The target was a coil-containing protein from an unclassified Caudoviricetes virus.

Target sequence: MKIIEGRIVKPVPLEELKGGDVFLFENDYYMKTIGFVKDVGHLGVVNLETGDRFEMLRSEQVVPVEAELHIK

Starting nanobody, numbered sequentially along the chain: QVQLQESGGGLVQPGGSLRLSCAASGRLALMQPMSWFRQAPGKEREFVATASYSGDITFYADSVQGRFTVSRDNAKNTVYLQMNSLKPEDTAVYYCAISRSIDDPEDVAYWGQGTQVTVSS

Here is the predicted structure of the unmutated complex.
């Protein structure tokens, strides 16, 4: 995955992203998922380094990241 | 990196109370369902209680229902277990944990270090 850096990007609420969008949160890269999350007001995410799934508040401020997946 | 640190364990008389704390390393950890487990000597680790981030969904093991209360202080990134009416059978190492789902709290993603609770006269 190629991360484009050097651009100042304002945080946005997670709910403004689409499924598959990549974002930075607490120094890790995540992807927003589409799927059921039982806790109301939460959205699914996956840590792109570990594959671990988590849930986050839909209002949580995240930094959108332009990302490319390179298949070798 | 997700880290959890329990505190507040100790020695208490039967019928007494203790409050355990679990400090989470960041907002990601805090936003997950957070659970308490315990392990008595020679026994398997067992579920005690869980709470959703909002606190609207809580679930307790039958053995602690009505005596233990889980709560959260999200401003302090901390989850609490208030333990009242303690019995010798509550003696165990207590673990804070992040669960992957509120409806399957035994599916644990991350464990804390543990804190000892001893209930003895």
């Amino acid at each position: 995955m190629k991360i484009i850096e050097g651009r100042i990007v304002k945080p946005v609420p997670l709910e403004e992203l689409k499924g598959g969008d990549v974002f930075l949160f607490e120094n890790d890269y995540y992807m927003k998922t589409i799927g059921f999350v039982k806790d109301v007001g939460h959205l699914g995410v996956v840590n792109l380094e570990t594959g671990d799934r988590f849930e986050m508040l839909r209002s949580e401020q995240v930094v959108p990241v332009e990302a490319e997946l390179h298949i070798k | 990196q997700v880290q959890l640190q329990e505190s507040g364990g100790g020695l208490v008389q039967p019928g007494g109370s203790l409050r355990l704390s679990c400090a989470a390393s960041g907002r990601l950890a805090l936003m997950q369902p957070m659970s308490w487990f315990r392990q008595a000597p020679g026994k398997e680790r067992e579920f005690v209680a869980t709470a959703s981030y909002s606190g609207d969904i809580t679930f307790y093991a039958d053995s602690v229902q009505g005596r233990f209360t889980v709560s959260r202080d999200n401003a302090k990134n901390t989850v609490y277990l208030q333990m009242n009416s303690l019995k010798p059978e509550d003696t165990a190492v207590y673990y804070c944990a992040i669960s992957r789902s509120i409806d399957d709290p035994e599916d644990v993603a991350y464990w804390g270090q543990g804190t000892q609770v001893t209930v003895s006269s």

Every structure and outcome below came from a model's prediction, and none from an experiment.

## Step 1: CDR1

With R27->Y/Q32->M, the binder's predicted engagement with the target faded sharply compared with the starting design, the first reference. The variant could not be placed reliably on the target. Binder R27 had lain against target F25 and formed a salt bridge with target E60, while binder Q32 had hydrogen-bonded to the backbone of target E55. Tyrosine lacks the charge and methionine the amide for those bonds, so either loss may have mattered.

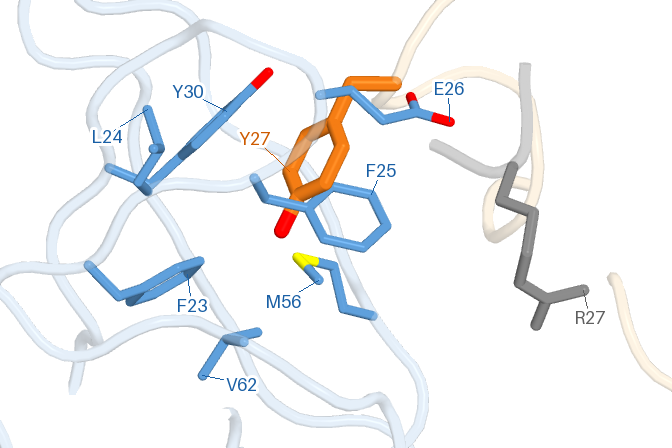
R27->Y laid onto the earlier design's pose near target F25, E26 and M56, with the old side chain gray, the new one orange and target residues blue. Each close-up shows one of several predicted models, with close polar atoms joined by dashes; the description keeps to bonds found in a majority of the models.

## Step 2: CDR1 and CDR3

R27->H/D103->Q was predicted to bind far more weakly than the reference. No dependable binding mode emerged. Binder R27 had formed a salt bridge with target E60, and binder D103 with target K38. Histidine is shorter than arginine and mostly uncharged, and glutamine is neutral, so the variant probably gave up charge pairing in both loops.

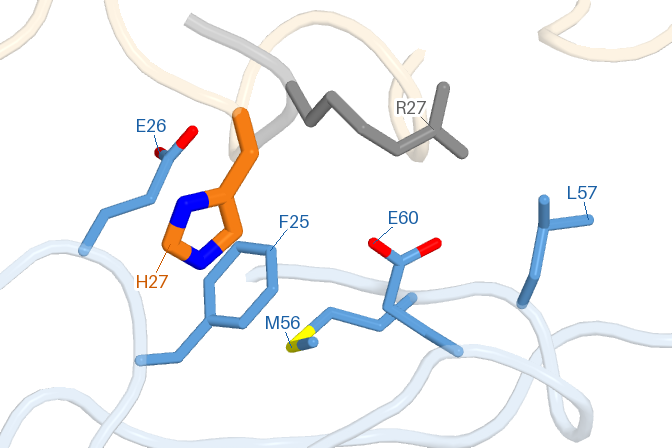
R27->H laid onto the earlier design's pose near target F25, E26 and E60.

## Step 3: CDR1 and CDR2

The Q32->N/S54->D variant lost much of its predicted affinity. Its position on the target was uncertain. Binder Q32 had rested on target F54 and E55, and asparagine offered the same amide with less reach. Binder S54 had only grazed target D39, but an aspartate there could have been repelled by that acid.

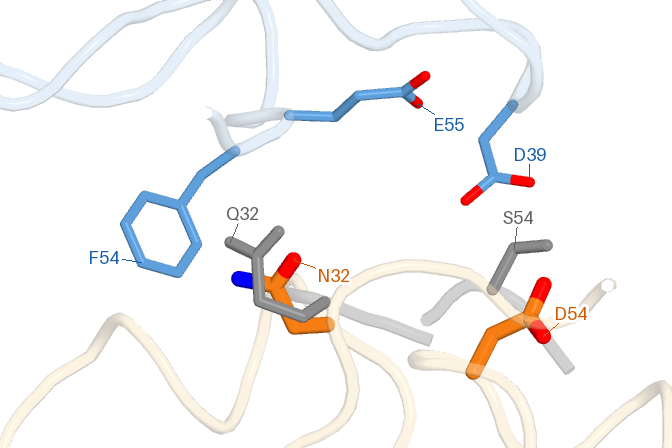
Q32->N/S54->D with target D39, F54 and E55.

## Step 4: CDR1 and CDR2

G26->R/S52->N held the advantage over the reference in predicted binding. Binder G26 had hardly reached target E26, whereas the arginine lay against it and formed a salt bridge with target D28. Binder N52 only brushed target D39, as the serine had. The new charge pair on this acidic patch was the likelier explanation, although neither substitution was tried alone. Both were carried forward in the new reference.

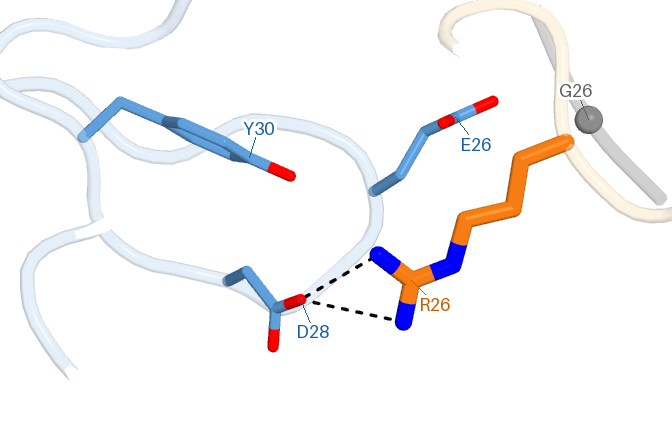
G26->R with target E26, D28 and Y30.

## Step 5: CDR1 and CDR3

L28->G/Y110->P was likely a major setback. The model found no convincing placement for it. Binder L28 had nestled among target Y30, F54 and M56, a hydrophobic patch that glycine could not cover. Binder Y110 had hydrogen-bonded to target D52 and leaned on target F54. Proline has no group to donate that bond and may also have distorted the end of CDR3.

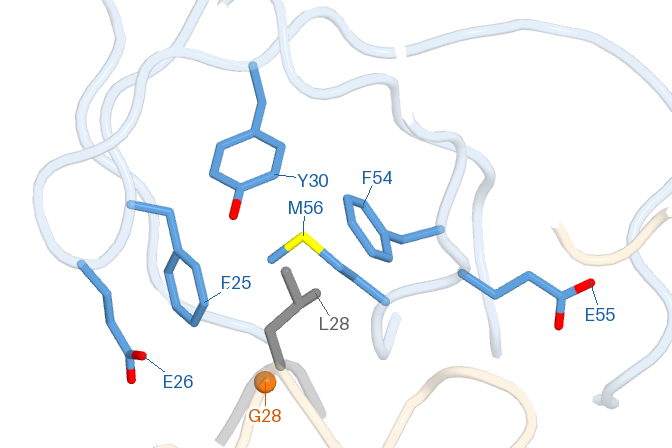
L28->G with target F25, Y30, F54 and M56.

## Step 6: CDR2 and CDR3

The prediction classed S54->T/R100->D as strongly affinity-reducing. The complex was left poorly defined. Binder S54 had only skimmed target D39, and binder R100 target R53, so the old contacts did not explain the drop. One possibility was that reversing a charge disturbed CDR3 or made the binder less suited to a largely acidic site.

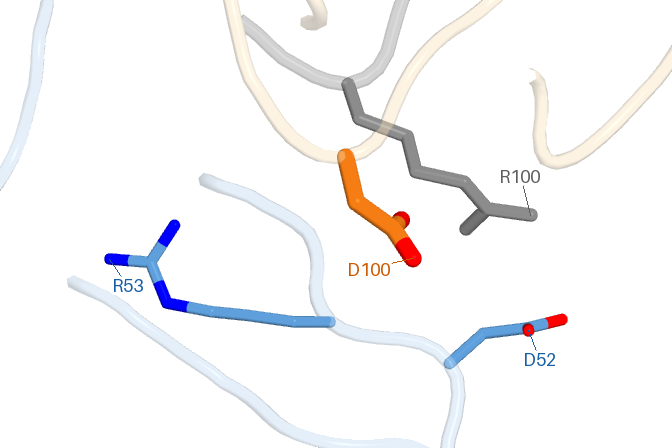
R100->D with target D52 and R53.

## Step 7: CDR1 and CDR2

For P33->I/I57->R, modelled engagement with the target fell steeply. No trustworthy arrangement of the chains was found. Binder P33 had made little contact with target E55, but its ring may have held CDR1 in shape. Binder I57 had rested against target K38, where arginine would have brought like charges together. The two effects could not be separated.

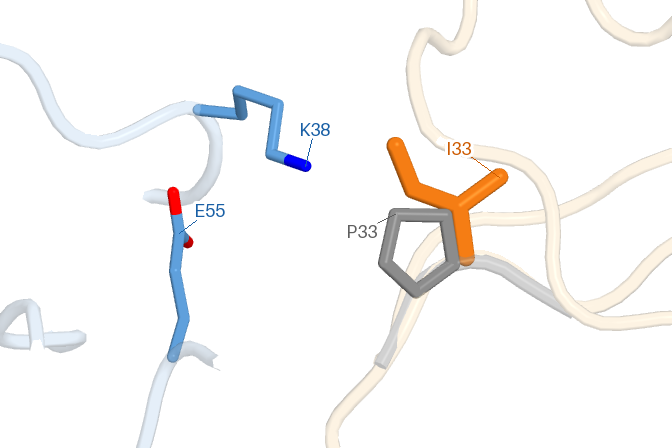
P33->I with target K38 and E55.

## Step 8: CDR2 and CDR3

I57->K/Y110->R was predicted to bind more strongly than the reference. Binder R110 formed a salt bridge with target D52, replacing the tyrosine's hydrogen bond to that residue and its packing on target F54. Binder K57 lost the isoleucine's contact with target K38 and found no lasting partner. The new charge pair plausibly outweighed the lost packing. A positive charge at binder position 57 was also evidently tolerable, which weakened repulsion as an explanation for step 7. This variant became the reference.

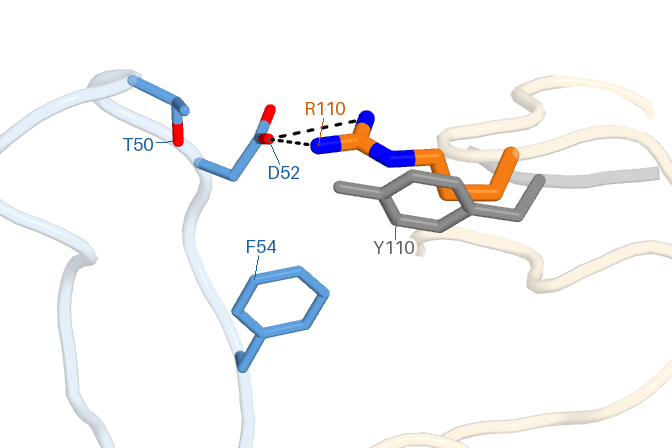
Y110->R with target T50, D52 and F54.

## Step 9: CDR2 and CDR3

The Y53->N/I102->M variant suffered a large loss of predicted affinity. Binder Y53 had covered target H42 and L57, with a backbone hydrogen bond to target D39. The asparagine hydrogen-bonded to target D39 and E55 but left H42 and L57 behind. Binder M102 lost the isoleucine's faint contact with target K38, and binder Q1 came to rest on target T50. The new polar bonds seemed a poor exchange for the ring's packing.

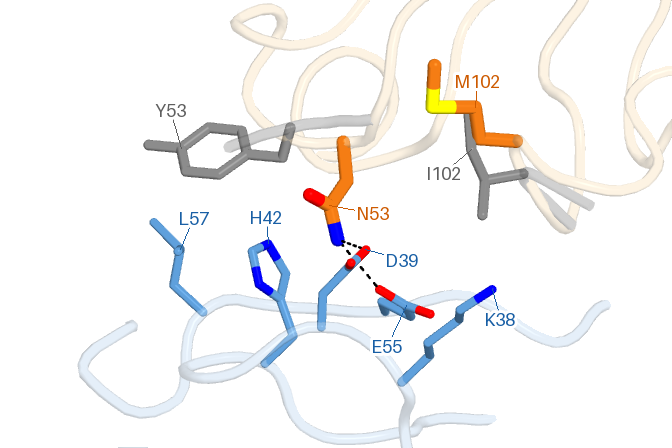
Y53->N/I102->M with target K38, D39, H42, E55 and L57.

## Step 10: CDR1 and CDR2

Against L28->V/Y53->R, the reference held a wide advantage in predicted binding. Binder V28 kept the backbone hydrogen bond to target E26 and the packing on target F54 and M56, but no longer reached target Y30. Binder R53 hydrogen-bonded to target H42 without the tyrosine's packing on H42 and L57 or its bond to target D39. Binder Q1, V2 and M31 gained contacts with target T50, F54 and F25, respectively, which apparently did not make up for the thinner packing at the substituted positions.

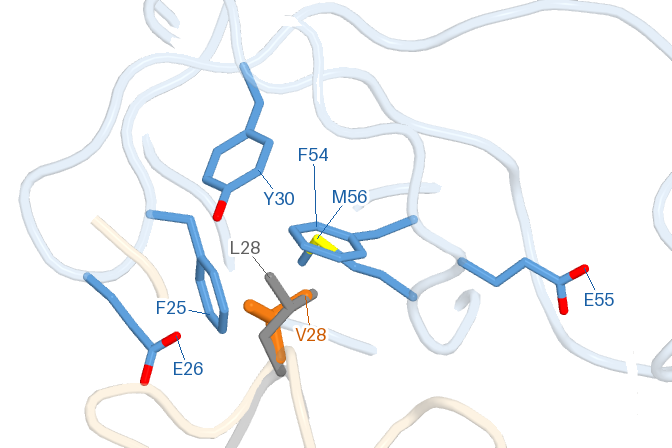
L28->V with target F25, Y30, F54 and M56.

## Step 11: CDR1 and CDR2

L28->I/Y53->W was likely a wash. Binder I28 reproduced the leucine's contacts, including the one with target Y30. Binder W53 still covered target H42 and L57, though the backbone bond to target D39 was gone. Binder Q1 and V2 again settled on target T50 and F54. Read alongside steps 9 and 10, this suggested that enough hydrophobic bulk at 28 and an aromatic ring at 53 mattered more than the exact residues. The reference was retained.

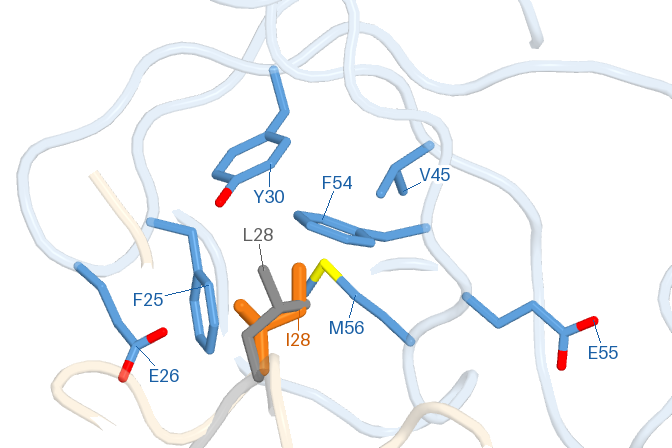
L28->I with target Y30, V45, F54 and M56.

## Step 12: CDR1 and CDR3

R27->D/I102->P came out as strongly affinity-reducing in the prediction. The binder had no well-defined position. Aspartate at binder position 27 would have replaced the salt bridge to target E60 with a negative charge among acidic neighbors. Binder I102 had scarcely met target K38, so any harm from proline more likely came through the shape of CDR3.

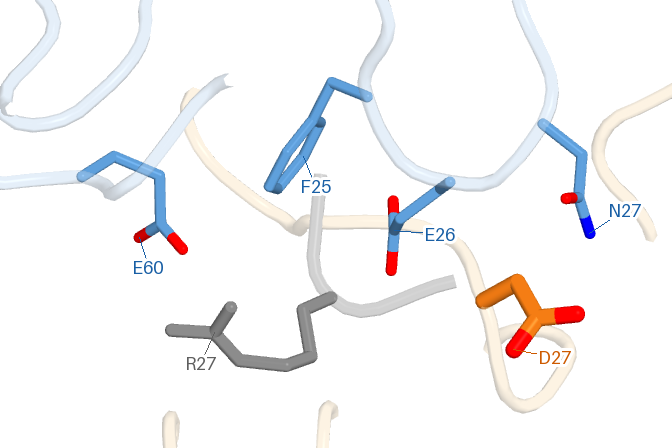
R27->D laid onto the earlier design's pose near target F25, E26 and E60.

## Step 13: CDR1

The R26->G/R27->Y variant's engagement with the target likely weakened greatly. It could not be docked with any certainty. Binder R26 had paired with target D28 and hydrogen-bonded to the backbone of target E26, while binder R27 had paired with target E60. The starting design had held a defined position with glycine at 26, so the loss of R27, or of both charges together, was the more plausible cause.

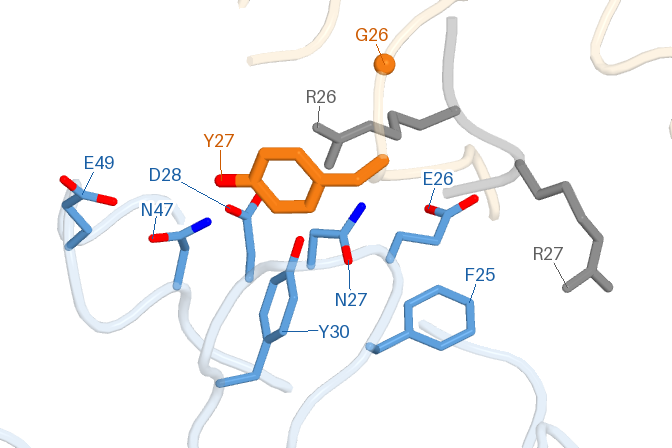
R26->G/R27->Y laid onto the earlier design's pose near target F25, E26, D28 and Y30.

## Step 14: CDR1 and CDR3

Q32->N/R110->Y was expected to bind much more weakly than the reference. Binder N32 kept the glutamine's contacts with target F54 and E55, including the bond to the E55 backbone. Binder Y110 traded the salt bridge with target D52 for a hydrogen bond and packing on target D52 and F54. Elsewhere, binder V2 met target F54, and binder M31 and N52 hydrogen-bonded to target H42 and D39, respectively. The lost charge pair agreed with step 8, but the contacts did not account for so large a drop, and the shorter residue at 32 may have contributed.

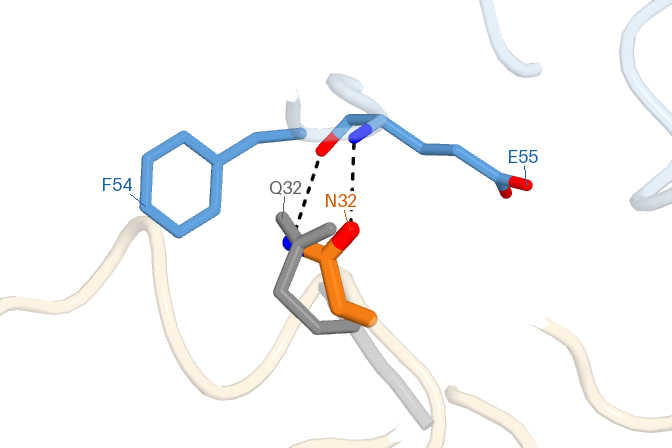
Q32->N with target F54 and E55.

## Step 15: CDR1 and CDR2

The M31->Y/Y53->L variant gave up a great deal of predicted affinity. Its binding mode was unresolved. Binder M31 had fitted against target M56 and E60, where a rigid ring may have been harder to accommodate than a flexible chain. Leucine at binder position 53 stayed hydrophobic but lacked the flat aromatic face that had covered target H42 and L57.

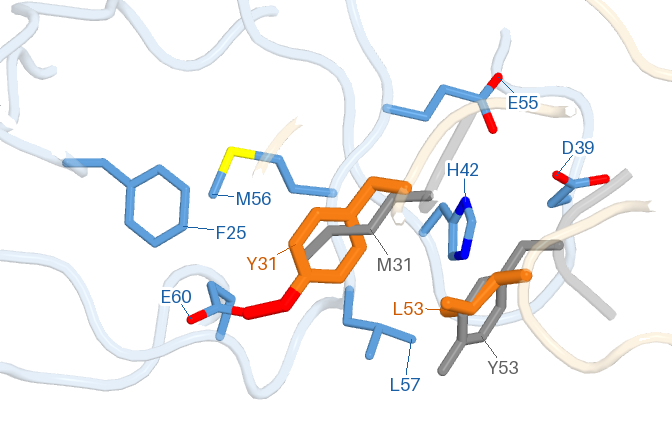
M31->Y/Y53->L with target F25, H42, M56, L57 and E60.

## Step 16: CDR1 and CDR2

Between R26->K/D56->Y and the reference, predicted binding favored the variant. Binder K26 preserved the arginine's contacts with target E26 and its salt bridge with target D28. Binder D56 had sat close to the like-charged target D39, and the tyrosine that replaced it made no persistent target contact. The gain therefore probably came from relieving repulsion, though the lysine could have played a part. Both substitutions entered the new reference.

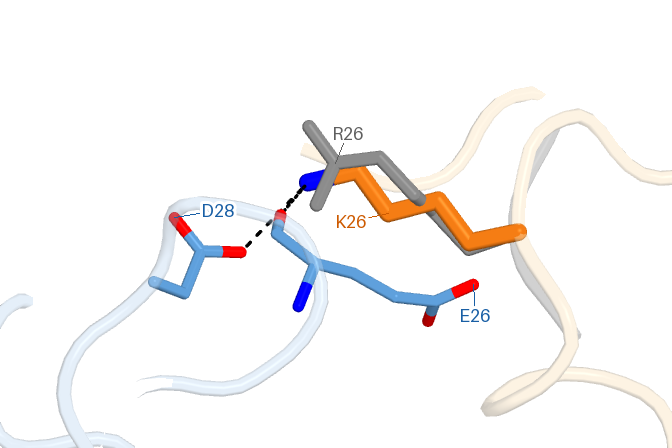
R26->K with target E26 and D28.

## Step 17: CDR1 and CDR2

R27->I/N52->S was likely a setback. Binder I27 kept the backbone hydrogen bond to target E26 and lay against target F25, but the salt bridge with target E60 was lost. Binder S52 only grazed target D39, which the asparagine had pressed against, and binder Y56 now touched that residue. The decline was milder than for the other variants at binder position 27, perhaps because hydrophobic packing partly offset the missing charge.

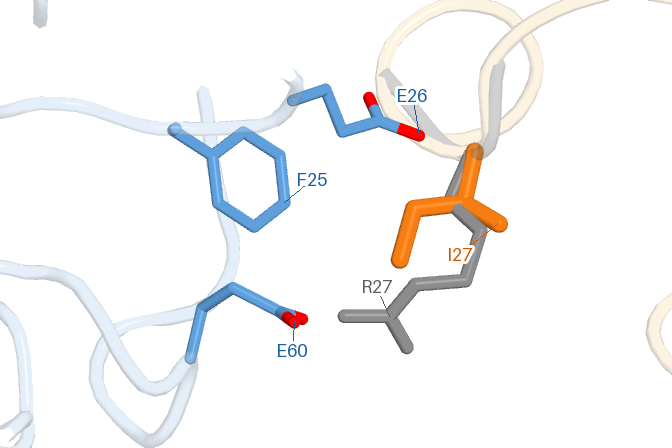
R27->I with target F25, E26 and E60.

## Step 18: CDR1

The model placed R27->N/L28->Y among the strongly affinity-reducing changes. It gave no credible position for the binder. Asparagine at binder position 27 could not form the salt bridge with target E60. Tyrosine at binder position 28 may have been too large for the space among target Y30, F54 and M56, which had suited leucine and isoleucine.

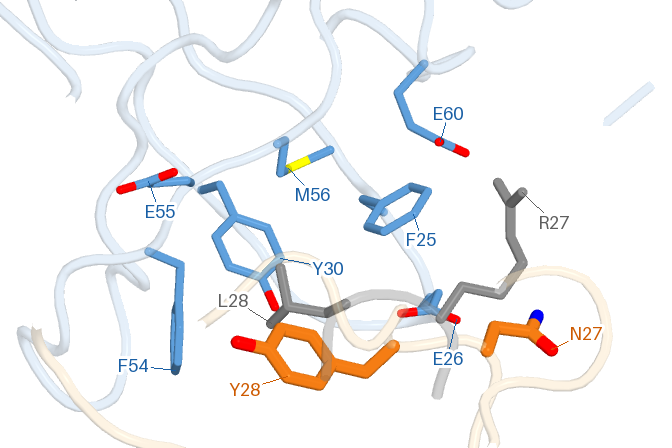
R27->N/L28->Y laid onto the earlier design's pose near target Y30, F54, M56 and E60.

## Step 19: CDR1 and CDR3

With Q32->E/D103->E, predicted engagement with the target dropped heavily. The binder's placement was again doubtful. Glutamate at binder position 32 could not donate the amide's hydrogen bond to the backbone of target E55, and it put a negative charge beside that acid. Binder E103 kept the charge that had paired with target K38, although its extra length may have altered the fit. Position 32 was the likelier culprit on chemical grounds alone.

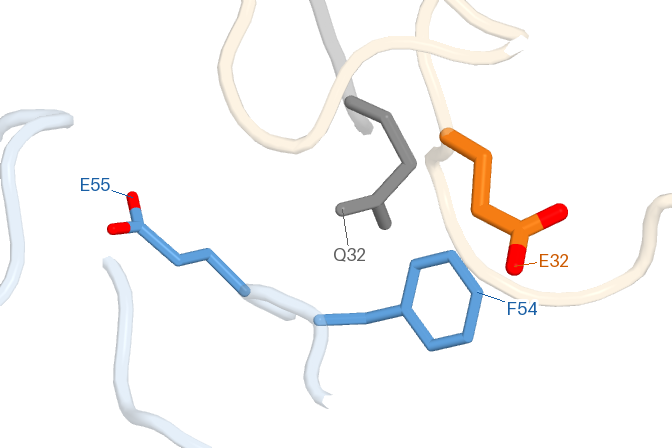
Q32->E with target F54 and E55.

## What the target wanted

The best design overall came from step 16 and carried G26->K/S52->N/D56->Y/I57->K/Y110->R relative to the start. It was predicted to bind far better than the starting nanobody, with a confidently modelled interface.

Final sequence: QVQLQESGGGLVQPGGSLRLSCAASKRLALMQPMSWFRQAPGKEREFVATANYSGYKTFYADSVQGRFTVSRDNAKNTVYLQMNSLKPEDTAVYYCAISRSIDDPEDVARWGQGTQVTVSS

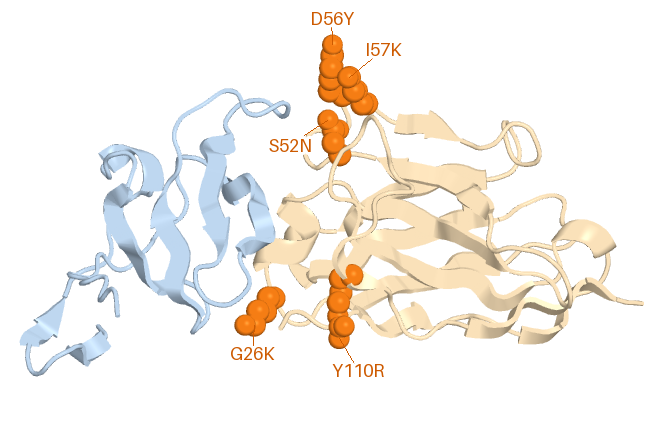
The whole final complex, with the target pale blue, the binder pale orange and the side chains that differ from the start as orange spheres.

The predictions favored a binder that covered the target's hydrophobic patch and met the surrounding acids with positive charge. Because substitutions came in pairs, the preferences at single positions remained inferences.

CDR1 carried most of the interface. The favored residues were lysine or arginine at binder position 26 for target D28, and arginine at 27 for target E60. Leucine or isoleucine at 28 fitted target Y30, F54 and M56. Methionine at 31 lay across target F25, M56, L57 and E60, and glutamine at 32 bonded to the backbone of target E55.

In CDR2, the predictions favored tyrosine or tryptophan at binder position 53 over target H42 and L57, and neutral residues around target D39, where binder N52 packed and binder S54 hydrogen-bonded in the final model. In CDR3, binder D103 paired with target K38. Arginine at binder position 110 was also favored, although its salt bridge with target D52 was not among the final model's main contacts.

The predictions argued against replacing binder R27, putting a smaller or much larger residue at 28, removing the aromatic ring at 53, introducing prolines into CDR3, and placing acidic side chains near target D39, E55 or E60.